How does a protein hold on to a surface made largely of hydrocarbon? The site considered here, on serine O-acetyltransferase from Ruegeria arenilitoris, offers mostly nonpolar side chains, with backbone groups exposed among them. A binder has to cover the former closely without leaving the latter short of hydrogen-bond partners. Ours is a nanobody, numbered sequentially along its chain, as is the target. All structures and binding outcomes here come from computation, and none has been measured.

Target sequence: MTDAIENKSQQRPETAFRVFLDDWRRHRPSGIRVMWALSVYRFGRFAAKRQVWLFRKVLGFIYTTIQPTSALLGGLYLERSTKVGEEPHFMHGGNIQINPGSVIGNRVGIMHGVTLGTGPHRENQQRITPVIGDDCFLGCNCSILGGVTIGDRSVVSANSLVISDVPPDSVAIGVPAKVVPKTLFGATK

Starting nanobody: QVQLVESGGGSVQAGGSLRLSCAASGKTGSIYNLGWFRQAPGKEREGVAALRWSSGKAYYADSVKGRFTVSLDNAKNTVYLQMNSLKPEDTALYYCAAFDKLSPEDDYYNLQLYWGQGTQVTVSA

This is the structural model for those sequences.
């Protein structure tokens, strides 16, 4: 599962510049503050990948200096080591907390107030942070905690607490969240 | 808010039928779906069937499709779950649940969930 999600997020040939432009197109016009936070994130990843030691170090210092403005101005706490796939859509910026150990797939929509964090460690579970599949939607003020997997095309409804795995094509609702197939809401896919 | 009261649970032999009722009261105008969940001993609570409040259209989990029927009595704000051809594996505590819209424009990704108290269904072999 982790390998399939990671491979899926790596299938597209992306340059740093094209990814940057795509982020800006998706968040225009209502998301200038979130676009700043995403730009800082993308710059940080670019900086970390430089082969020339001095260049990497100088750019890394610049990143470290500007990174706090992502939370202050953009309302998005997203550290450069976090694995985020293509075409993320952060809606309505504000208090979005993403633990760096999290993995976020392609085309994931994330509303304001979303927390991806650690949770209770379960026996035989090596991960302590979430993995979010492709084409998921994370509703406002939801919390996804621990080494849980949110399957592809699933929805976490607003104000929900997810502490167990969510299969693909499902909706998670409530505190703690209960999982229902999308078909119970009339959705086929 | 919305209050839900289930009734109709009981014991039957395999192959039998039961009808559960869920009466909704309070602010029912914002309900998106009203549905049924069940929780067998030692298992997670799972969705069984749901009814779209505005249209009366019913939706079913694969495990019960063809055996269970959901219907709505608008005059009584009551949803019924007719359970036919019951199997021992249908034994569970059945809950009525309301999926309430947070605003008029919302869909299944912005809902709030309210629970009833549950009613026991026991199917003996």
């Amino acid at each position: 599962m982790t390998d399939a999600i990671e491979n899926k997020s790596q299938q597209r040939p992306e340059t740093a510049f094209r990814v940057f432009l795509d982020d800006w197109r998706r968040h225009r016009p209502s998301g200038i503050r979130v676009m700043w936070a995403l730009s800082v994130y993308r710059f940080g990843r670019f900086a970390a990948k430089r082969q020339v030691w001095l260049f990497r170090k100088v750019l890394g210092f610049i990143y470290t200096t500007i990174q706090p403005t992502s939370a202050l101005l953009g309302g998005l706490y997203l550290e450069r080591s976090t694995k985020v796939g293509e075409e993320p859509h952060f809606m309505h910026g504000g208090n979005i907390q993403i633990n760096p150990g999290s993995v976020i797939g392609n085309r994931v929509g994330i509303m304001h107030g979303v927390t991806l964090g650690t949770g209770p460690h379960r026996e035989n579970q090596q991960r302590i942070t979430p993995v979010i599949g492709d084409d998921c939607f994370l509703g406002c003020n939801c919390s996804i905690l621990g080494g849980v997997t949110i399957g592809d095309r699933s929805v976490v409804s607003a104000n929900s607490l997810v502490i167990s795995d969510v299969p693909p094509d499902s909706v998670a609702i409530g505190v703690p969240a209960k999982v229902v197939p999308k078909t119970l809401f009339g959705a086929t896919k | 808010q919305v209050q839900l009261v289930e009734s109709g649970g009981g014991s039957v032999q395999a192959g039998g039928s039961l009808r559960l009722s869920c009466a909704a009261s309070g602010k029912t105008g914002s309900i998106y779906n009203l549905g049924w969940f069940r929780q067998a001993p030692g298992k997670e609570r799972e969705g069984v069937a749901a009814l779209r409040w505005s249209s009366g259209k019913a939706y079913y989990a694969d495990s019960v499709k063809g055996r269970f029927t959901v219907s709505l009595d608008n005059a009584k704000n009551t949803v019924y779950l007719q359970m036919n051809s019951l199997k021992p594996e249908d034994t569970a505590l059945y809950y009525c649940a309301a999926f309430d819209k947070l605003s008029p424009e919302d869909d299944y990704y912005n809902l709030q969930l309210y629970w009833g108290q549950g009613t026991q269904v026991t199917v003996s072999a």

In the starting model, the binder's Tyr32, Tyr59, Phe99, Tyr108 and Leu111 gather around the target's Phe185, which lies in a short helix. The binder's CDR3 loop also reaches the target's strand residue Ile173 and its loop residues Ser157 and Ala158. Each round changes the working design, meaning the best one so far.

## Round 1: positions 50, 59 and 113

Ala50Gly, Tyr59Trp and Leu113Phe are worth a look, because together they impair predicted binding. In CDR2, Ala50 rests against the target's Leu184 and Tyr59 covers Thr183 through Gly186, while Leu113 in CDR3 meets Ile173. The variant has no reliable pose, so its contacts are unknown. Losing a methyl group and enlarging two side chains may spoil the fit. The starting design stays.

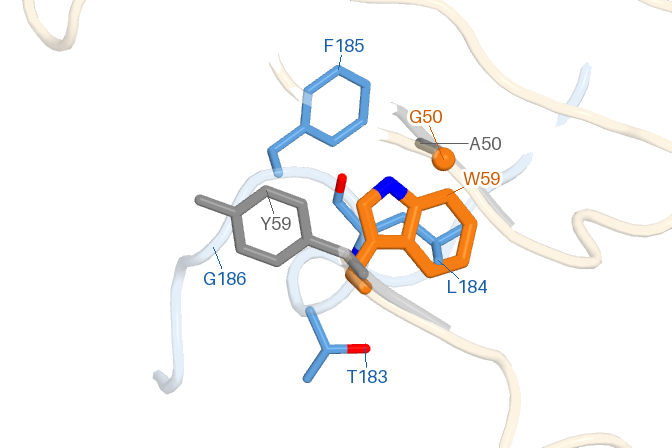
Tyr59Trp and Ala50Gly are overlaid on the earlier pose near target residues Thr183 to Gly186, with old side chains gray, new ones orange and the target's residues blue. In every panel, a dashed line is a polar contact in that particular model; the text follows the consensus of the predictions, so the two can differ.

## Round 2: positions 59, 108 and 110

The set Tyr59Leu, Tyr108Trp and Asn110Ile falls far below the working design in predicted binding. It removes one ring beside the target's Phe185, enlarges another, and puts hydrocarbon where Asn110 only grazes Cys140, Ser157 and Ala158. No convincing complex emerges, and we cannot tell which change is responsible. All three are dropped.

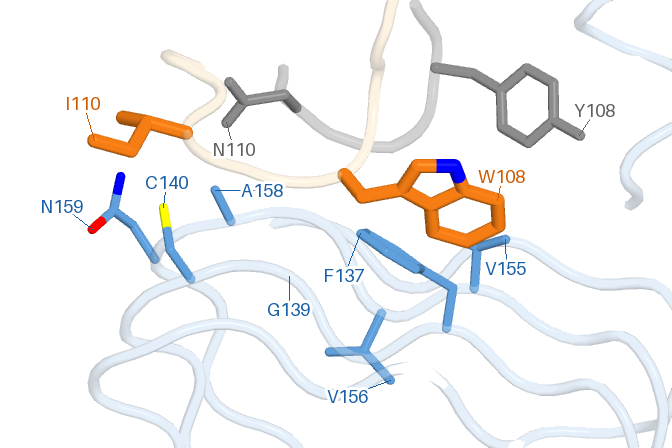
Tyr108Trp and Asn110Ile are overlaid on the earlier pose, with target residues including Cys140, Val155 and Ala158.

## Round 3: positions 33, 99 and 110

Asn33Thr, Phe99Asp and Asn110Ser likely make a much poorer binder. Asn33 in CDR1 donates a hydrogen bond to the backbone of the target's Leu184, and Phe99 in CDR3 lies against Ile173 and Phe185. The variant cannot be placed with confidence. Burying aspartate's charge among nonpolar groups is a plausible cost, and threonine may not reach the backbone. The set is discarded.

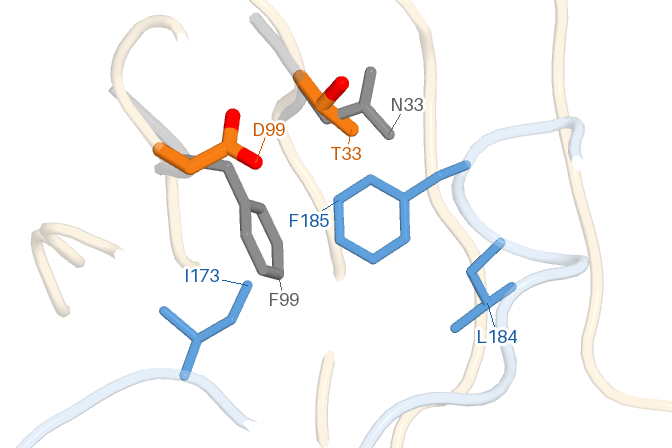
Phe99Asp and Asn33Thr are overlaid on the earlier pose beside the target's Ile173, Leu184 and Phe185.

## Round 4: position 108

The Tyr108Ile form is predicted to grip the target more tightly. Tyrosine at this CDR3 position touches the target's Val155, Lys182, Phe185 and Ala187. Isoleucine keeps Val155 and Phe185, gives up the other two and picks up Val171. Elsewhere, the binder's Asn33 now touches Phe185, and its Leu111 reaches Ile173.

A compact, branched side chain seems to suit this valine-lined patch and may let its neighbours settle closer. Since this is a lone change, it earns the credit, and Ile108 joins the working design.

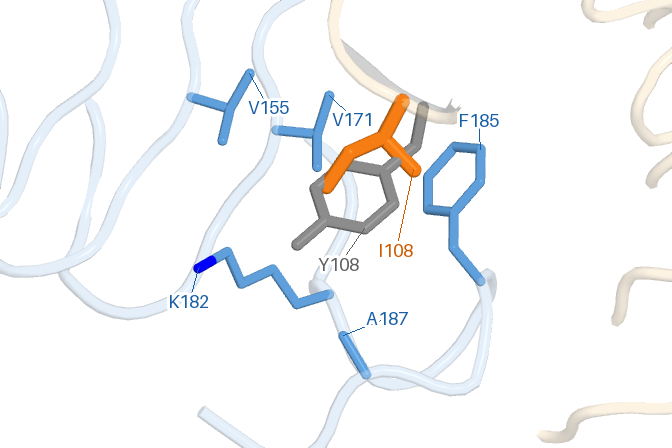
Tyr108Ile is shown with the target's Val155, Val171, Lys182, Phe185 and Ala187.

## Round 5: positions 99, 102 and 112

If Phe99Tyr, Leu102Tyr and Gln112Lys are applied, binding is expected to go down. Phe99 sits against the target's Ile173, Val180 and Phe185, whereas Leu102 only brushes Ala158 and Asn159, and Gln112 skims Ile173. Without a dependable pose for the variant, the contacts offer no explanation. The round 4 design stands.

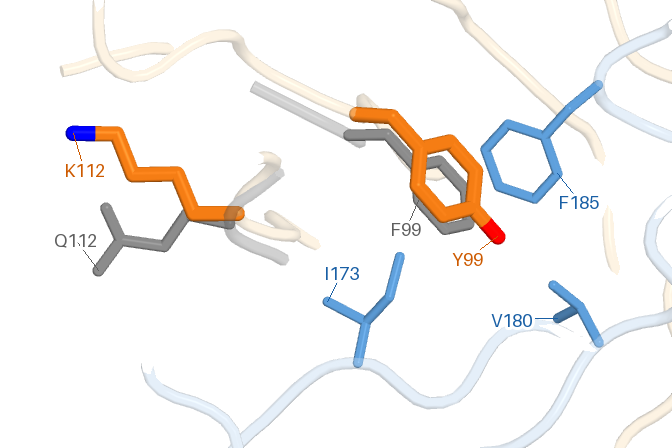
Phe99Tyr and Gln112Lys are shown near the target's Ile173, Val180 and Phe185.

## Round 6: positions 33, 58 and 102

With Asn33Gln, Ala58Thr and Leu102Tyr, the modelled interaction benefits. Gln33 preserves both the hydrogen bond to the target's Leu184 backbone and the contact with Phe185. Position 58, in CDR2, makes no lasting contact before or after.

The visible gain is in CDR3, where Tyr102 lies against the target's Ala158 and Asn159 and hydrogen-bonds to the latter. A ring with a polar tip plausibly suits this partly polar loop, although its contribution is not isolated. All three changes carry forward.

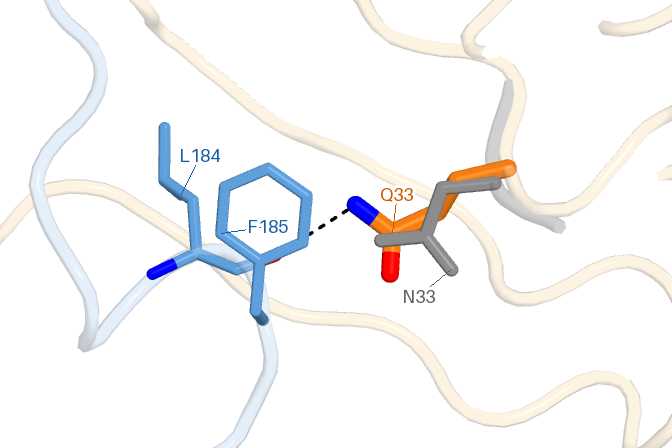
Asn33Gln is shown beside the target's Leu184 and Phe185.

## Round 7: positions 32, 110 and 111

Tyr32Phe, Asn110Ser and Leu111Phe deserve attention, because they sharply impair predicted binding. Tyr32 leans on the target's Phe185, and Asn110 is peripheral. Leu111 fits against Ile173 and Phe185 while its backbone bonds to Ser157. A bulkier ring there might disturb both roles, but the variant yields no trustworthy pose to check. None is kept.

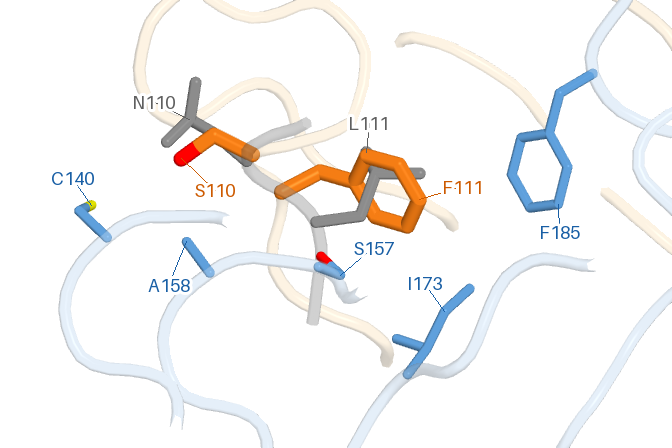
Leu111Phe and Asn110Ser are shown with the target's Cys140, Ser157, Ala158, Ile173 and Phe185.

## Round 8: position 99

Phe99Tyr alone greatly underperforms the working design in the prediction. The only addition is a hydroxyl, on a ring that contacts the target's Ile173, Val180 and Phe185, yet the pose becomes uncertain. In this version of the binder, the hydroxyl may lack room or a hydrogen-bond partner. The round 6 design remains.

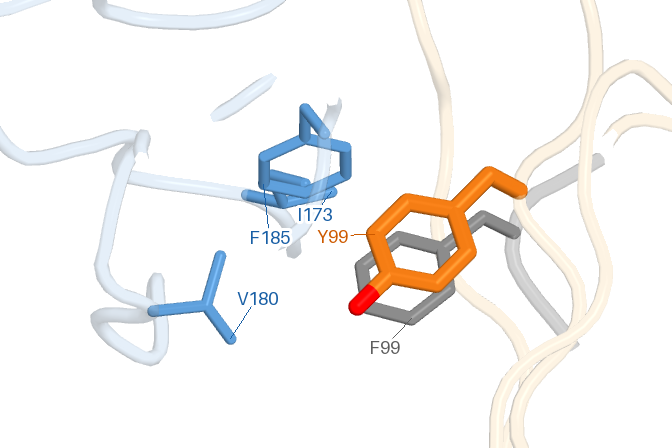
Phe99Tyr is shown among the target's Ile173, Val180 and Phe185.

## Round 9: positions 52, 102 and 109

Arg52Gly, Tyr102His and Tyr109Trp likely give a far weaker binder. Arg52 in CDR2 hydrogen-bonds to the backbone of the target's Phe185, which a glycine cannot do through a side chain. Tyr102 engages Ala158 and Asn159, and Tyr109 covers Phe137 and Val155 while its backbone bonds to Ser157 and Ala158. With three contact points altered and no firm pose, the blame cannot be divided. The set is left behind.

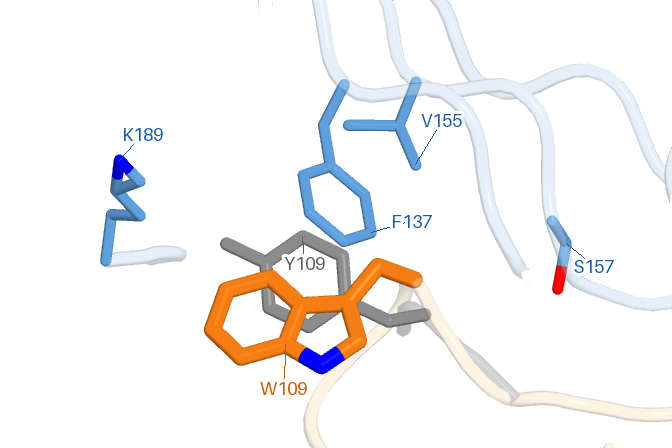
Tyr109Trp is shown with the target's Phe137, Val155, Ser157 and Lys189.

## Round 10: positions 33, 102 and 108

The form with Gln33Asn, Tyr102Leu and Ile108Tyr is predicted to grip much less tightly. Asn33 keeps its bond to the target's Leu184 but loses Phe185, and Leu102 holds Ala158 but loses Asn159. Tyr108 touches more target residues than isoleucine does, yet lacks the backbone hydrogen bond to Ser157 that Ile108 makes in the working design. Broader contact need not mean better fit.

This variant is simply the starting sequence plus Thr58, which suggests that threonine alone does little. The reversals are not adopted.

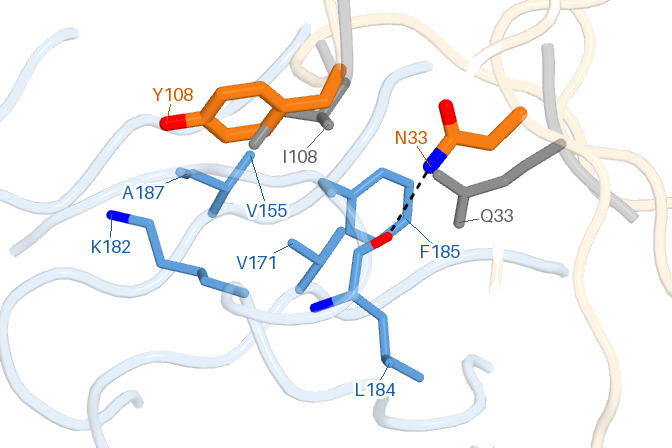
Ile108Tyr and Gln33Asn are shown with target residues including Val155, Val171, Leu184 and Phe185.

## Round 11: positions 59, 108 and 113

If Tyr59Leu, Ile108Ser and Leu113Asp are introduced, predicted binding drops steeply. The original residues cover the target's Leu184, Phe185, Val155 and Ile173 between them. No reliable pose remains, perhaps because leucine offers less surface than tyrosine, while serine and aspartate are poor partners for hydrocarbon. The working design is unchanged.

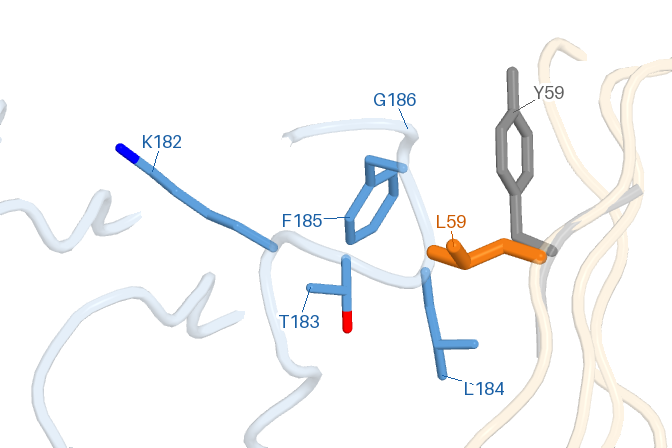
Tyr59Leu is overlaid on the earlier pose beside target residues Lys182 to Gly186.

## Round 12: position 104

The modelled interaction of the Pro104Glu variant is essentially unaffected. Neither residue keeps in contact with the target, which probably explains why this part of CDR3 accepts a charge and the loss of proline's rigidity. With nothing gained, Pro104 stays.

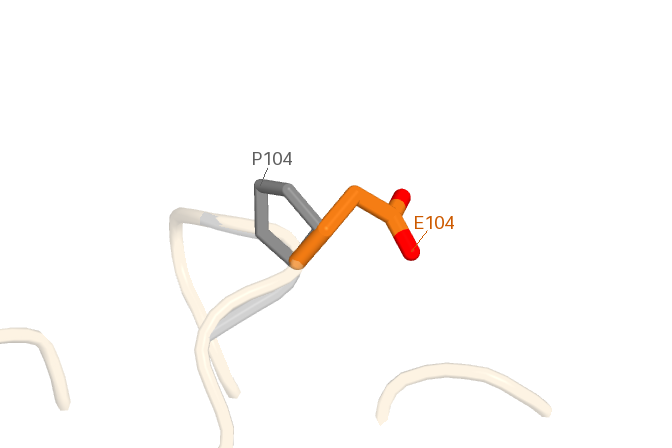
Pro104Glu is shown with no target residue near enough to draw.

## Round 13: positions 34, 99 and 112

Leu34Met, Phe99Tyr and Gln112Lys merit a look, because together they improve predicted binding. Tyr99 meets the same target residues as phenylalanine: Ile173, Val180 and Phe185. Lys112 still only skims Ile173, and position 34 in CDR1 remains off the interface. Elsewhere, the binder's Asn110 gains a backbone hydrogen bond to the target's Ser157, while Tyr102 loses its bond to Asn159.

Tyr99 fares badly alone in round 8, and the round 5 set containing both Tyr99 and Lys112 also loses. Met34 might adjust the binder's internal packing to accommodate the hydroxyl, but the contacts do not establish this. The three changes enter the working design together.

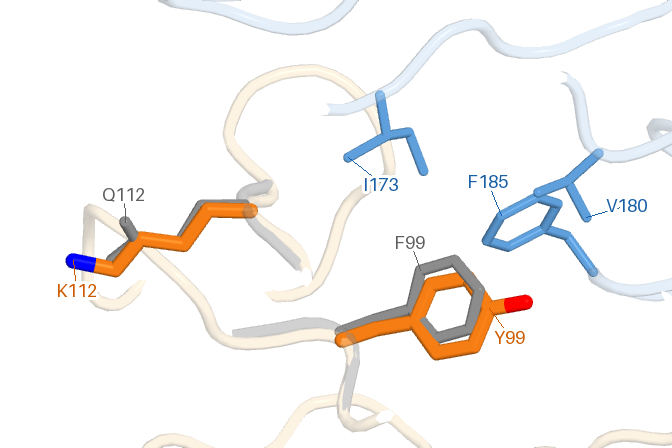
Phe99Tyr and Gln112Lys are shown with the target's Ile173, Val180 and Phe185.

## Round 14: position 33

Gln33Asp leaves the binder far behind the working design in predicted binding. Glutamine bonds to the backbone of the target's Leu184 and rests on Phe185, whereas the aspartate variant finds no secure pose. Asparagine and glutamine both carry an amide that can donate a hydrogen bond. Aspartate normally cannot donate one and brings a charge to a nonpolar spot, which likely accounts for the loss. Gln33 stays.

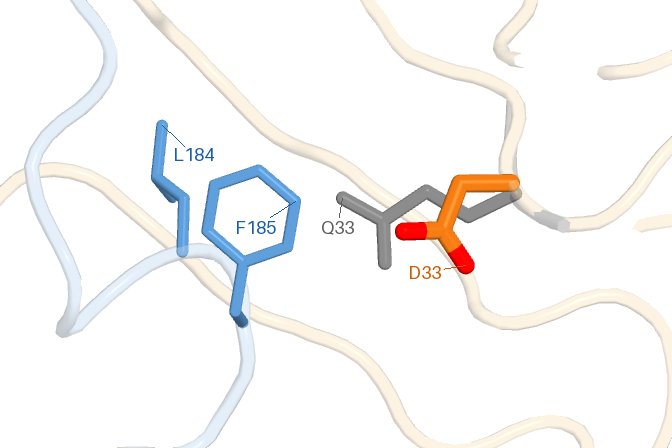
Gln33Asp is overlaid on the earlier pose next to the target's Leu184 and Phe185.

## Round 15: positions 52, 108 and 109

Arg52Tyr, Ile108Arg and Tyr109Leu likely produce a much poorer binder. The modelled pose shifts. Tyr52 bonds to the backbone of the target's Lys182 instead of Phe185, and Arg108 has no stable contact. Leu109 lies along Lys178, Val179 and Val180, away from tyrosine's partners Phe137, Val155, Ser157 and Ala158. The new contacts apparently fail to replace the old anchors, and the set is rejected.

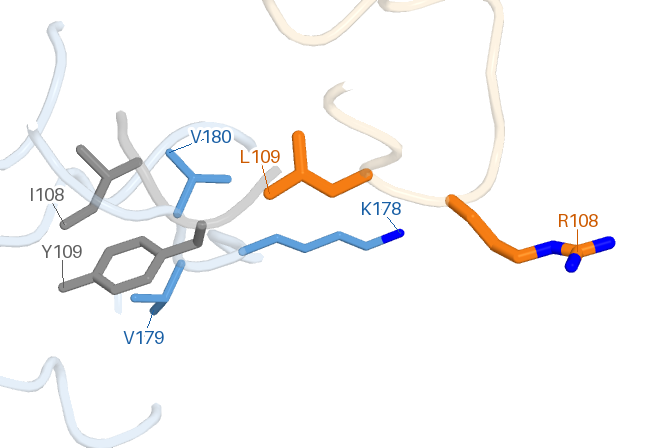
Tyr109Leu and Ile108Arg are shown with the old binder overlaid on the new pose, near the target's Lys178, Val179 and Val180.

The best design overall is the one from round 13, carrying Asn33Gln, Leu34Met, Ala58Thr, Phe99Tyr, Leu102Tyr, Tyr108Ile and Gln112Lys. It is predicted to bind far better than the start, with moderate confidence in the modelled interface.

Final nanobody: QVQLVESGGGSVQAGGSLRLSCAASGKTGSIYQMGWFRQAPGKEREGVAALRWSSGKTYYADSVKGRFTVSLDNAKNTVYLQMNSLKPEDTALYYCAAYDKYSPEDDIYNLKLYWGQGTQVTVSA

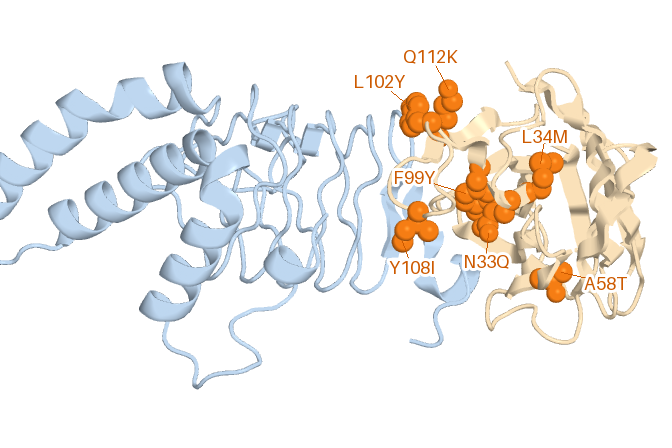
The whole final complex shows the target in pale blue, the binder in pale orange and the side chains that differ from the start as orange spheres.

The predictions favor a binder that surrounds the target's Phe185 with rings at positions 32, 59 and 99 and a compact, branched hydrocarbon at 108, the clearest single gain. They favor an amide at 33 and retaining Arg52, which bond to the backbones of the target's Leu184 and Phe185. The best model also has leucines at 111 and 113 against the target's Ile173, Tyr102 on Ala158 and Asn159, and Tyr109 on Phe137 and Val155, with the backbone of residues 108 to 111 bonded to Ser157.

The predictions argue against aspartate at 33 and, less directly because those changes come in groups, against charge at 99, 108 or 113 and larger rings at 59, 108, 109 or 111. They favor tyrosine at 99 only in the company of Met34 and Lys112, so those changes are best kept as a set.